# Fitting a helical minibinder to a phage head-tail connector protein

The target, a bacterial phage gp6-like head-tail connector protein, presents a largely helical surface on which leucine, alanine and glycine lie beside lysine, arginine and glutamine. The chemical problem is to cover the nonpolar parts while leaving the polar groups access to water or to a partner.

Target sequence: MAILDDVKANLRISGNALDDDIQGDIDAALMDLHRVGIDTSDQSQPLIIKAVKLYCRWQQDYMGKGEQYCKAYTGLMQALSLAGDYIAES

Starting binder: SSPETEEEREARQEIRREILESLRANFSAMERFFVGDDGSSSAEAEEDYELWKVLMKIIRKVYEELEEEENQ

In silico complex, binder last:
């Protein structure tokens, strides 16, 4: 199942009008996770999906709480960057 | 790849400590998302709580690793 559908459900968006914008935010989230060394090759990984959802809620200022989601995303990203099981092998 | 020097190891551990301290500042926001009422369905709330427990074990393990290195 495409991560876009999961993110849209999490944002309570049912139409297709924002698909390109949301996919751009998903791509940016995955790139940011990859930048800090996290393995993003398995997009079905639950904590990776949660990080992407938080990032997208942050970008969309979901219910006016974007700052809360920014903090939650940052904390989750930092925790994953310290976890050996989530680090990309080189 | 090159083996890690002692200076590189110490720098890496200092960076890990700094990240962990910054993580602590965001702890309430993460908890609110995984455990708090943010409009999630009952099924999502159960999944989020299980993931929160996994995340807490990860964080605890990192703290334990840093403490062991300090006691060397």
């Amino acid at each position: 199942m495409a991560i876009l559908d999961d993110v849209k459900a999490n944002l309570r968006i049912s139409g297709n009008a924002l698909d390109d914008d949301i996919q751009g935010d998903i791509d940016a989230a995955l790139m940011d996770l990859h930048r800090v060394g996290i393995d993003t090759s398995d997009q079905s990984q639950p904590l990776i999906i949660k990080a992407v959802k938080l990032y997208c809620r942050w970008q969309q200022d979901y219910m006016g709480k974007g700052e809360q989601y920014c903090k939650a995303y940052t904390g989750l990203m930092q925790a994953l960057s310290l976890a050996g099981d989530y680090i990309a092998e080189s | 790849s090159s083996p890690e020097t002692e200076e590189e190891r110490e720098a890496r551990q200092e960076i890990r400590r700094e990240i962990l301290e910054s993580l602590r500042a965001n702890f309430s926001a993460m908890e609110r998302f995984f455990v708090g009422d943010d409009g999630s369905s009952s099924a999502e709330a159960e999944e989020d709580y299980e993931l929160w427990k996994v995340l807490m074990k990860i964080i605890r393990k990192v703290y334990e690793e840093l403490e062991e290195e300090e006691n060397q």

All structures and effects described here came from computation, and none from experiment. The binder met the target with two helices and the loop between them. Each variant was made from the best design so far and compared with it. Substitutions always refer to the binder.

## 1. F34L

The predicted verdict on F34L was that it was inconsequential. In the first helix, F34 had rested against target L47, K50 and L76, whereas leucine reached only K50. Nearby, binder M30 lost target L76 and binder F33 lost target L54. A smaller nonpolar group apparently sufficed, but the starting design was kept.

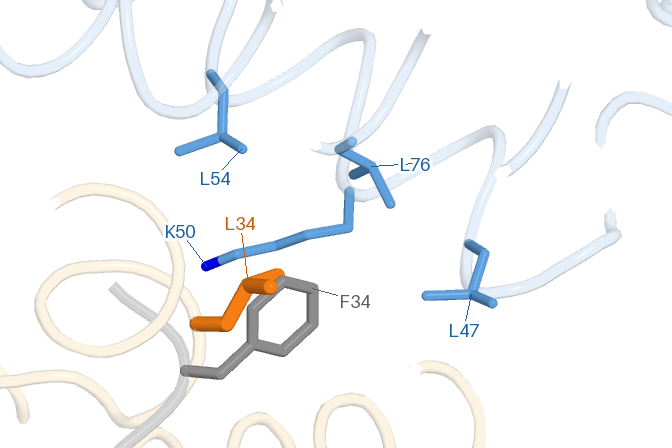
F34L beside target L47, K50, L54 and L76, with the old side chain gray, the new one orange and target residues blue. Only one of the repeated predictions is pictured each time, with dashes for its possible hydrogen bonds; only those that persist from model to model count as bonds in the text.

## 2. L23F+G39K

L23F+G39K seemed not to matter for predicted binding. Phenylalanine covered target G75 and A79 as L23 had, but the backbone hydrogen bond to Q78 disappeared. In the loop, K39 found no lasting partner, whereas the glycine backbone had bonded to target R12. Neither bond appeared essential, and the pair was not adopted.

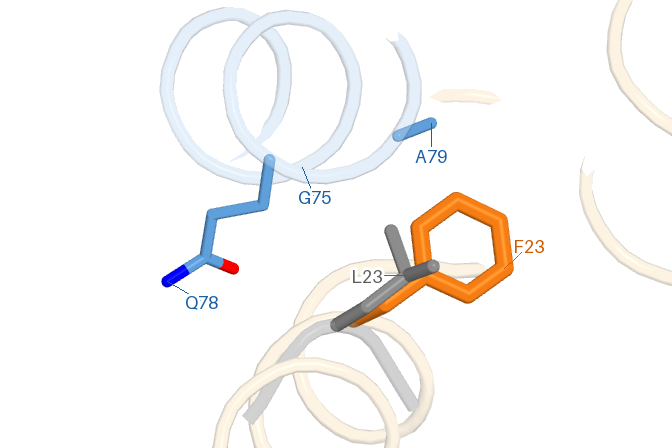
L23F with target G75, Q78 and A79.

## 3. L20A+L51P

Applied to the starting design, L20A+L51P disfavored modelled binding. Position 20 only grazed target L82 with either side chain. L51, in the second helix, had sat firmly against target P46, L47 and K50, which proline scarcely reached. Proline also strains helices, making it the likelier cause, although it was not tested alone.

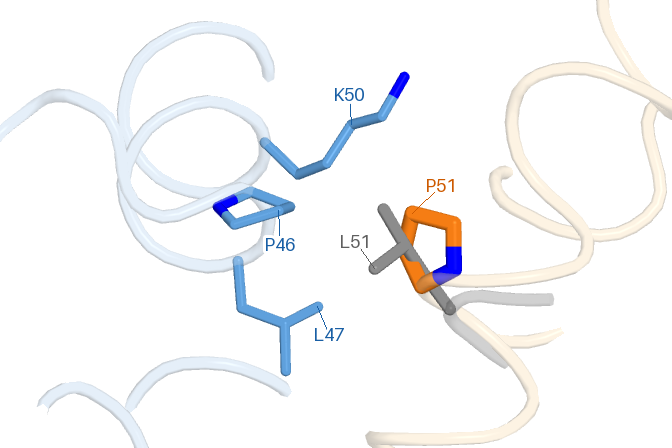
L51P with target P46, L47 and K50.

## 4. N26D+F34Y

The computed verdict on N26D+F34Y was strongly detrimental. N26 had lain against target K71, and F34 against L47, K50 and L76, but the variant could not be placed reliably on the target. Either the new charge or the new hydroxyl could have been responsible.

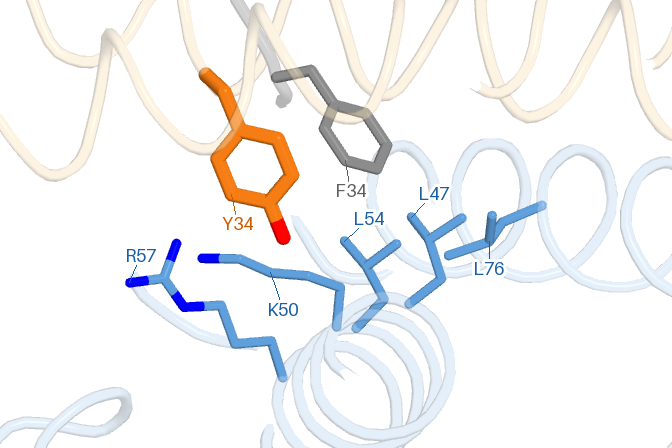
F34Y, with the variant laid onto the earlier design's pose, near target L47, K50, L54, R57 and L76.

## 5. L23E

L23E seemed to hurt predicted binding severely, and no dependable complex emerged. Leucine had covered target G75 and A79, which have no side-chain groups able to pair with a carboxylate. Glutamate would probably give up water there without compensation, a cost that phenylalanine had not incurred.

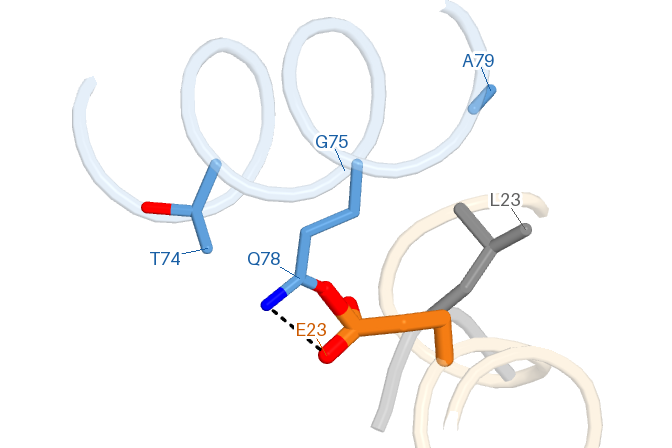
L23E with target T74, G75, Q78 and A79.

## 6. R16Y+F34D

Introduced together, R16Y+F34D strongly disfavored computed binding and left the binder's position uncertain. R16 had leaned on target L82. Aspartate in place of F34 would put a charge beside the target's L47 and L76, a plausible penalty even with K50 nearby, though a contribution from R16Y could not be excluded.

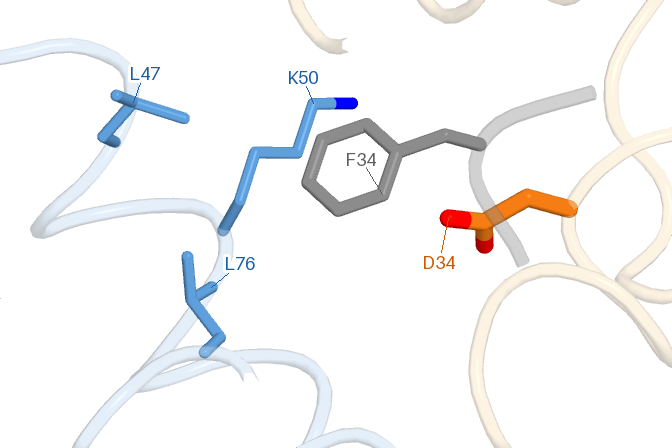
F34D, with the variant laid onto the earlier design's pose, near target L47, K50 and L76.

## 7. F34Y

F34Y alone was predicted to be detrimental. Tyrosine held none of the phenylalanine's contacts, and binder L23, A29 and M30 lost interactions with target Q78, A72 and L76, respectively. Since leucine had been tolerated, the hydroxyl's polarity or added length was the likely problem. The loss was smaller than with N26D+F34Y, suggesting that N26D had added harm there.

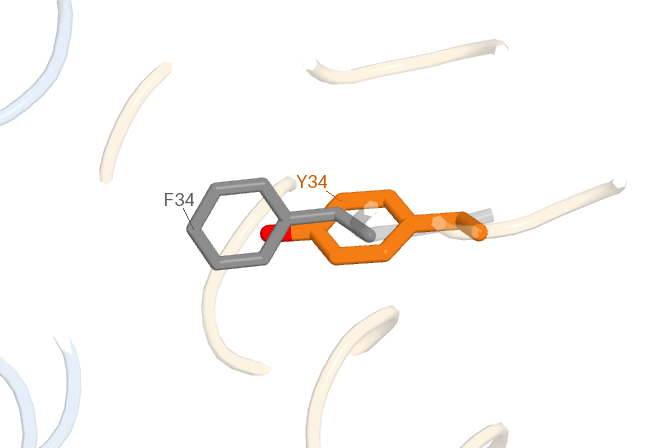
F34Y, with the old binder laid onto the new pose and no target residue close enough to be drawn.

## 8. L23I+A29E

L23I+A29E seemed to help modelled binding and became the best design so far. Isoleucine kept target A79 and lay against Q78, giving up G75 and the backbone hydrogen bond. E29 retained the alanine's contacts with target K71 and A72 and extended to Q68, although binder R32 lost its hydrogen bond to that residue. Binder F33 reached target R57, and D38 formed hydrogen bonds with R57 and Y69. Glutamate's reach may have suited this polar edge, but neither substitution could be credited separately.

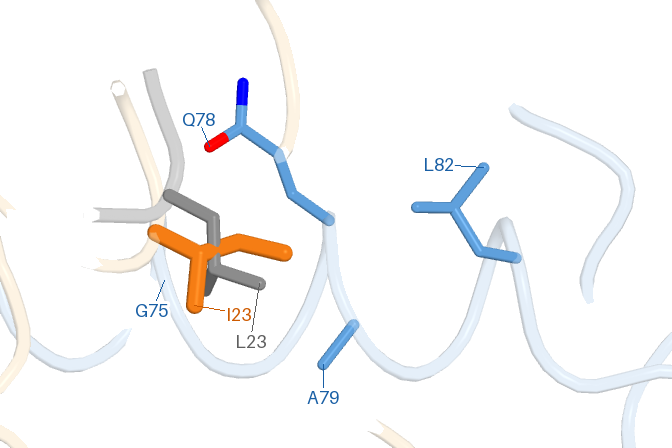
L23I with target G75, Q78, A79 and L82.

## 9. N26E+E29D

On the new design, N26E+E29D heavily disfavored predicted binding, and no trustworthy arrangement was found. Both positions had touched target K71. Aspartate is shorter than glutamate and less suited to a helix, while N26E was another acidic substitution at 26 to accompany a large loss. A nearby lysine evidently did not guarantee that an acid would fit.

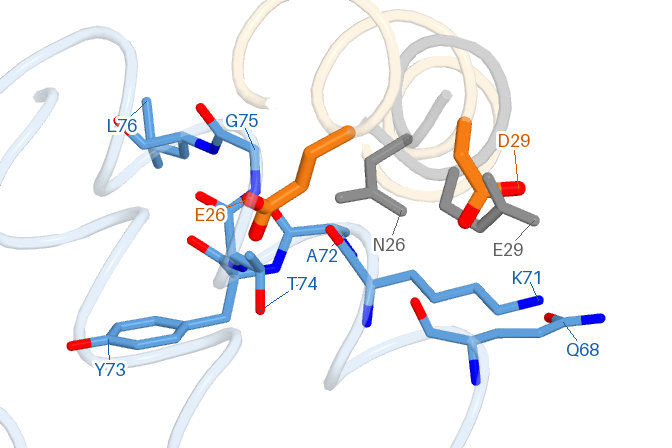
N26E+E29D, laid onto the earlier design's pose, near target Q68, K71, A72, Y73, T74, G75 and L76.

## 10. E7A

E7A was computed to be inconsequential and was not kept. Neither glutamate nor alanine at this early position in the first helix made lasting contact with the target, consistent with the unchanged outcome.

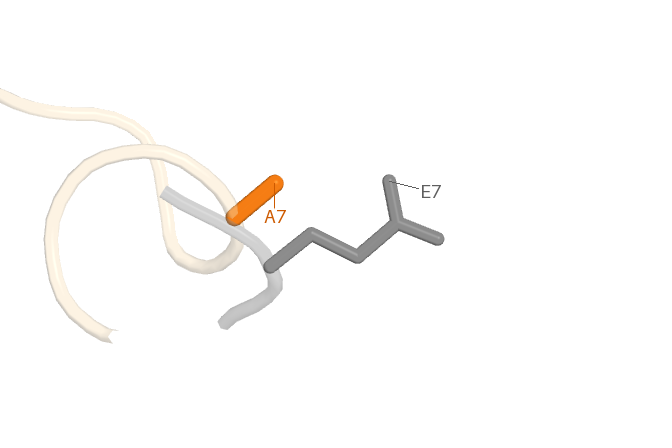
E7A, with the old binder laid onto the new pose and no target residue near enough to be drawn.

## 11. L55W+V62F

L55W+V62F seemed to hurt predicted binding badly. In the second helix, L55 had met target L76 and V62 had met L82, but with both enlarged no reliable complex was obtained. One or both rings may have been too bulky to let the helices lie close.

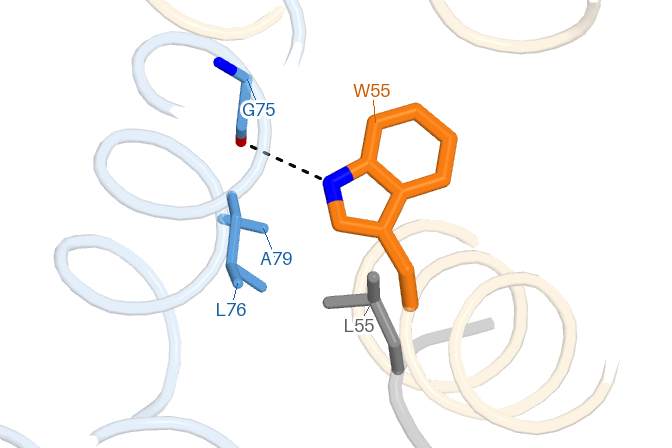
L55W with target G75, L76 and A79.

## 12. I19F+M30R

Applied to the best design so far, I19F+M30R strongly disfavored modelled binding. F19 preserved the isoleucine's contacts with target Q78 and L82. Methionine had covered target A72, G75 and L76, but arginine merely brushed K71. The binder shifted, and its S22, N26 and E29 lost target Q78, K71 and Q68, respectively. A charge unsuited to the nonpolar patch was the likelier explanation, though the substitutions were not separated.

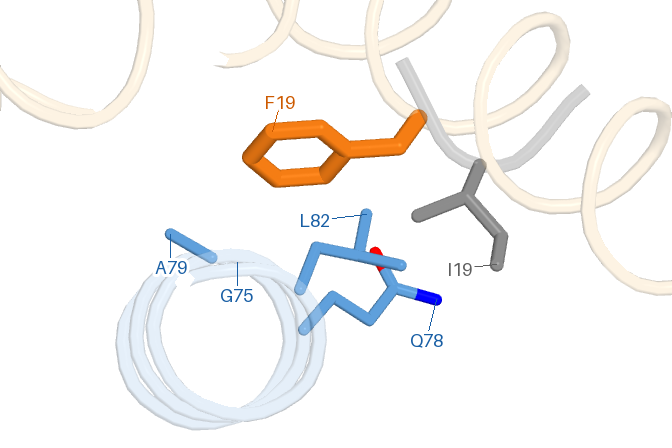
I19F with target G75, Q78, A79 and L82.

## 13. E14A+S40V

The predicted verdict on E14A+S40V was beneficial, and both substitutions were carried forward. Position 14 had no persistent target contact before or after, and valine gave up the hydrogen bond from S40 to target K50. In the loop, binder D37 gained a salt bridge to target R57, while D38 lost Y69 and its backbone bond to R57. These exchanges did not clearly explain the gain, though loop rearrangement or alanine's helical preference may have contributed.

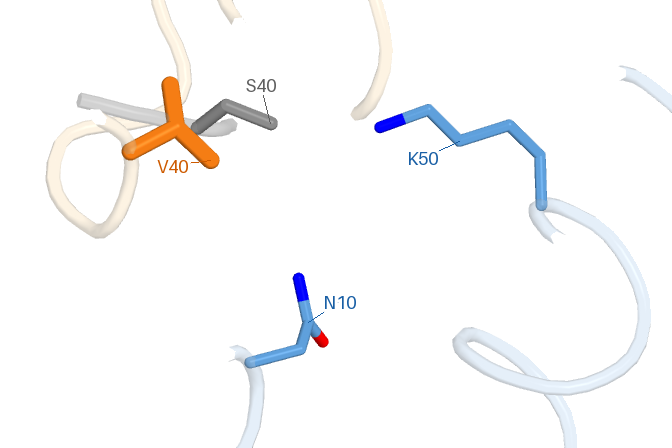
S40V with target N10 and K50.

## 14. F33Y+L55F

F33Y+L55F seemed not to matter for computed binding and was set aside. The ring at 33 moved from target K50, L54 and R57 to K65, Q68 and Y69, while F55 kept L76 and added A79. Binder F34 gained target L54, but S22 and I23 lost Q78. Gains and losses may have balanced, and position 55 could evidently hold a ring in this context.

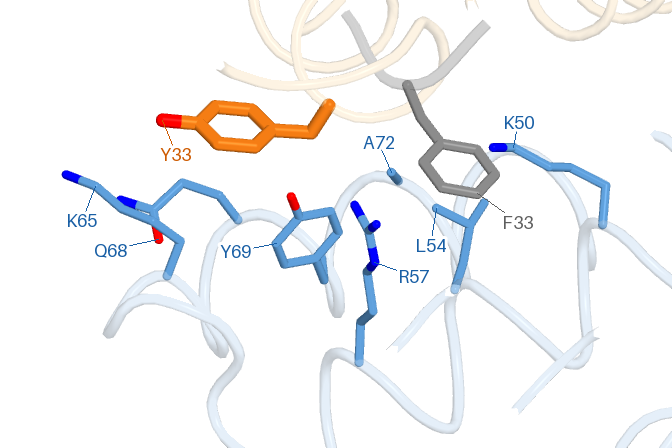
F33Y with target K50, L54, R57, K65, Q68, Y69 and A72.

## 15. R16E

On its own, R16E favored predicted binding and became the best design so far. Both side chains only skimmed target L82, so direct contact did not explain the gain. Binder R32 recovered its hydrogen bond to target Q68, and F33 traded side-chain contact with K50 and R57 for a backbone bond to K50, while M30 lost L76. The charge reversal may have acted indirectly, through the binder's own helix.

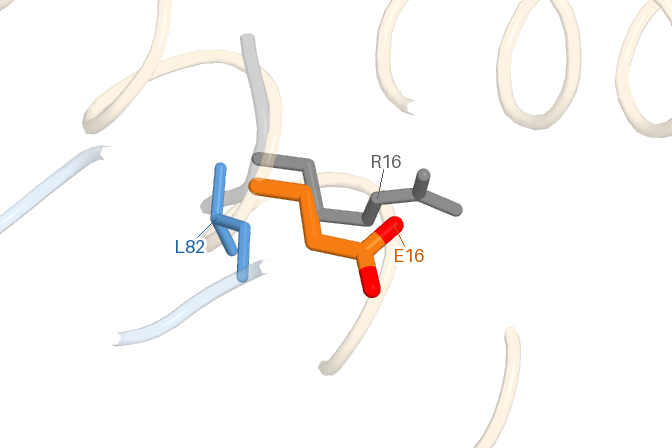
R16E with target L82.

## 16. I19T

The computed verdict on I19T was detrimental. Threonine still touched target Q78 and L82, but binder R32 lost its close fit against Q68, and E44 lost a hydrogen bond to target N10. The smaller, more polar side chain probably covered L82 less well, and isoleucine was retained.

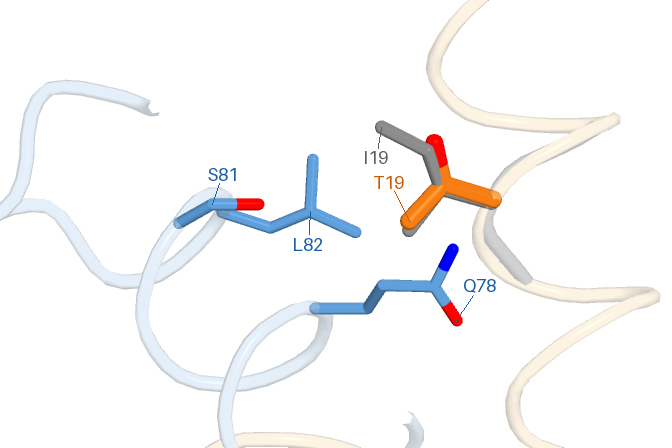
I19T with target Q78, S81 and L82.

## 17. I58L+E69L

I58L+E69L seemed to hurt predicted binding greatly. L58 met target A83 and Y86 as isoleucine had, and binder position 69 stayed clear of the target. Elsewhere, binder L51 lost target K50, and R32 approached the like charge of target K65, although D38 gained a salt bridge to it. Contacts at the substituted positions did not account for so large a loss.

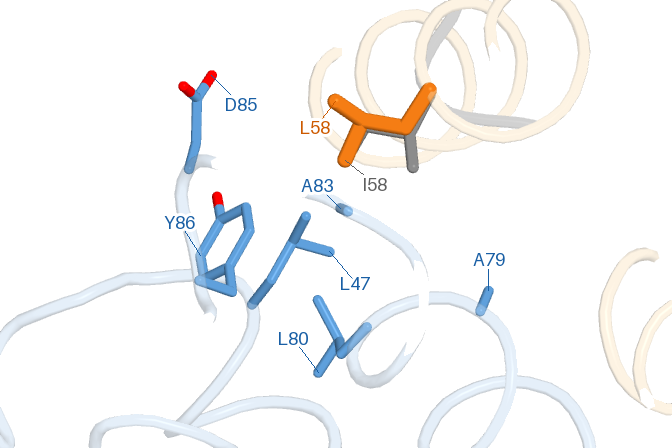
I58L with target L47, A79, L80, A83, D85 and Y86.

## The final design and what the site favors

The best design overall carried E14A+R16E+L23I+A29E+S40V. Its interface was modelled with confidence, and its predicted binding was far better than that of the start.

Final binder: SSPETEEEREARQAIEREILESIRANFSEMERFFVGDDGVSSAEAEEDYELWKVLMKIIRKVYEELEEEENQ

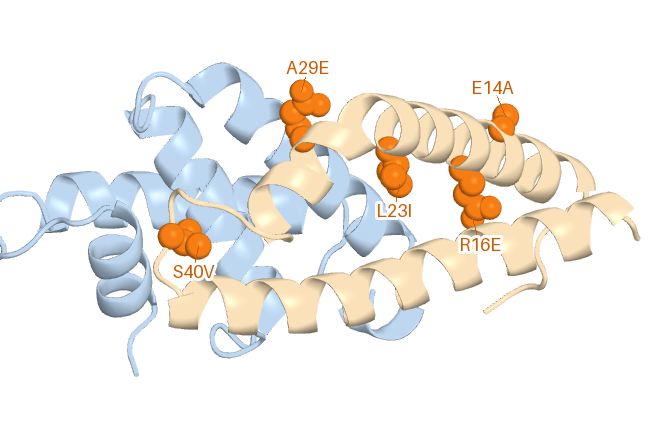
The final complex, with the target pale blue, the binder pale orange and side chains that differ from the start as orange spheres.

The predictions favored a nonpolar core spanning both helices. Binder I19, L20 and V62 covered target L82, I23 and I59 met A79, and M30 lay over A72 and G75. F34, L51 and L55 shared the region around target L47 and L76, F33 reached L54 and Y69, and I58 met A83 and Y86. Nonpolar replacements were tolerated at 23, 34 and 55, sometimes alongside another substitution.

Polar side chains suited the rim, where binder S22 bonded to target Q78, N26 and E29 lay against K71, R32 bonded to Q68, E44 engaged N10 and R12, and D48 paired with K50. Glutamate was preferred to arginine at 16.

The clearest substitutions to avoid, according to the predictions, were glutamate at 23, tyrosine at 34 and threonine at 19, each of which brought polarity into the core. Paired substitutions also counselled against acids at 26 or 34, arginine at 30, proline at 51, simultaneous enlargement of 55 and 62, and I58L+E69L.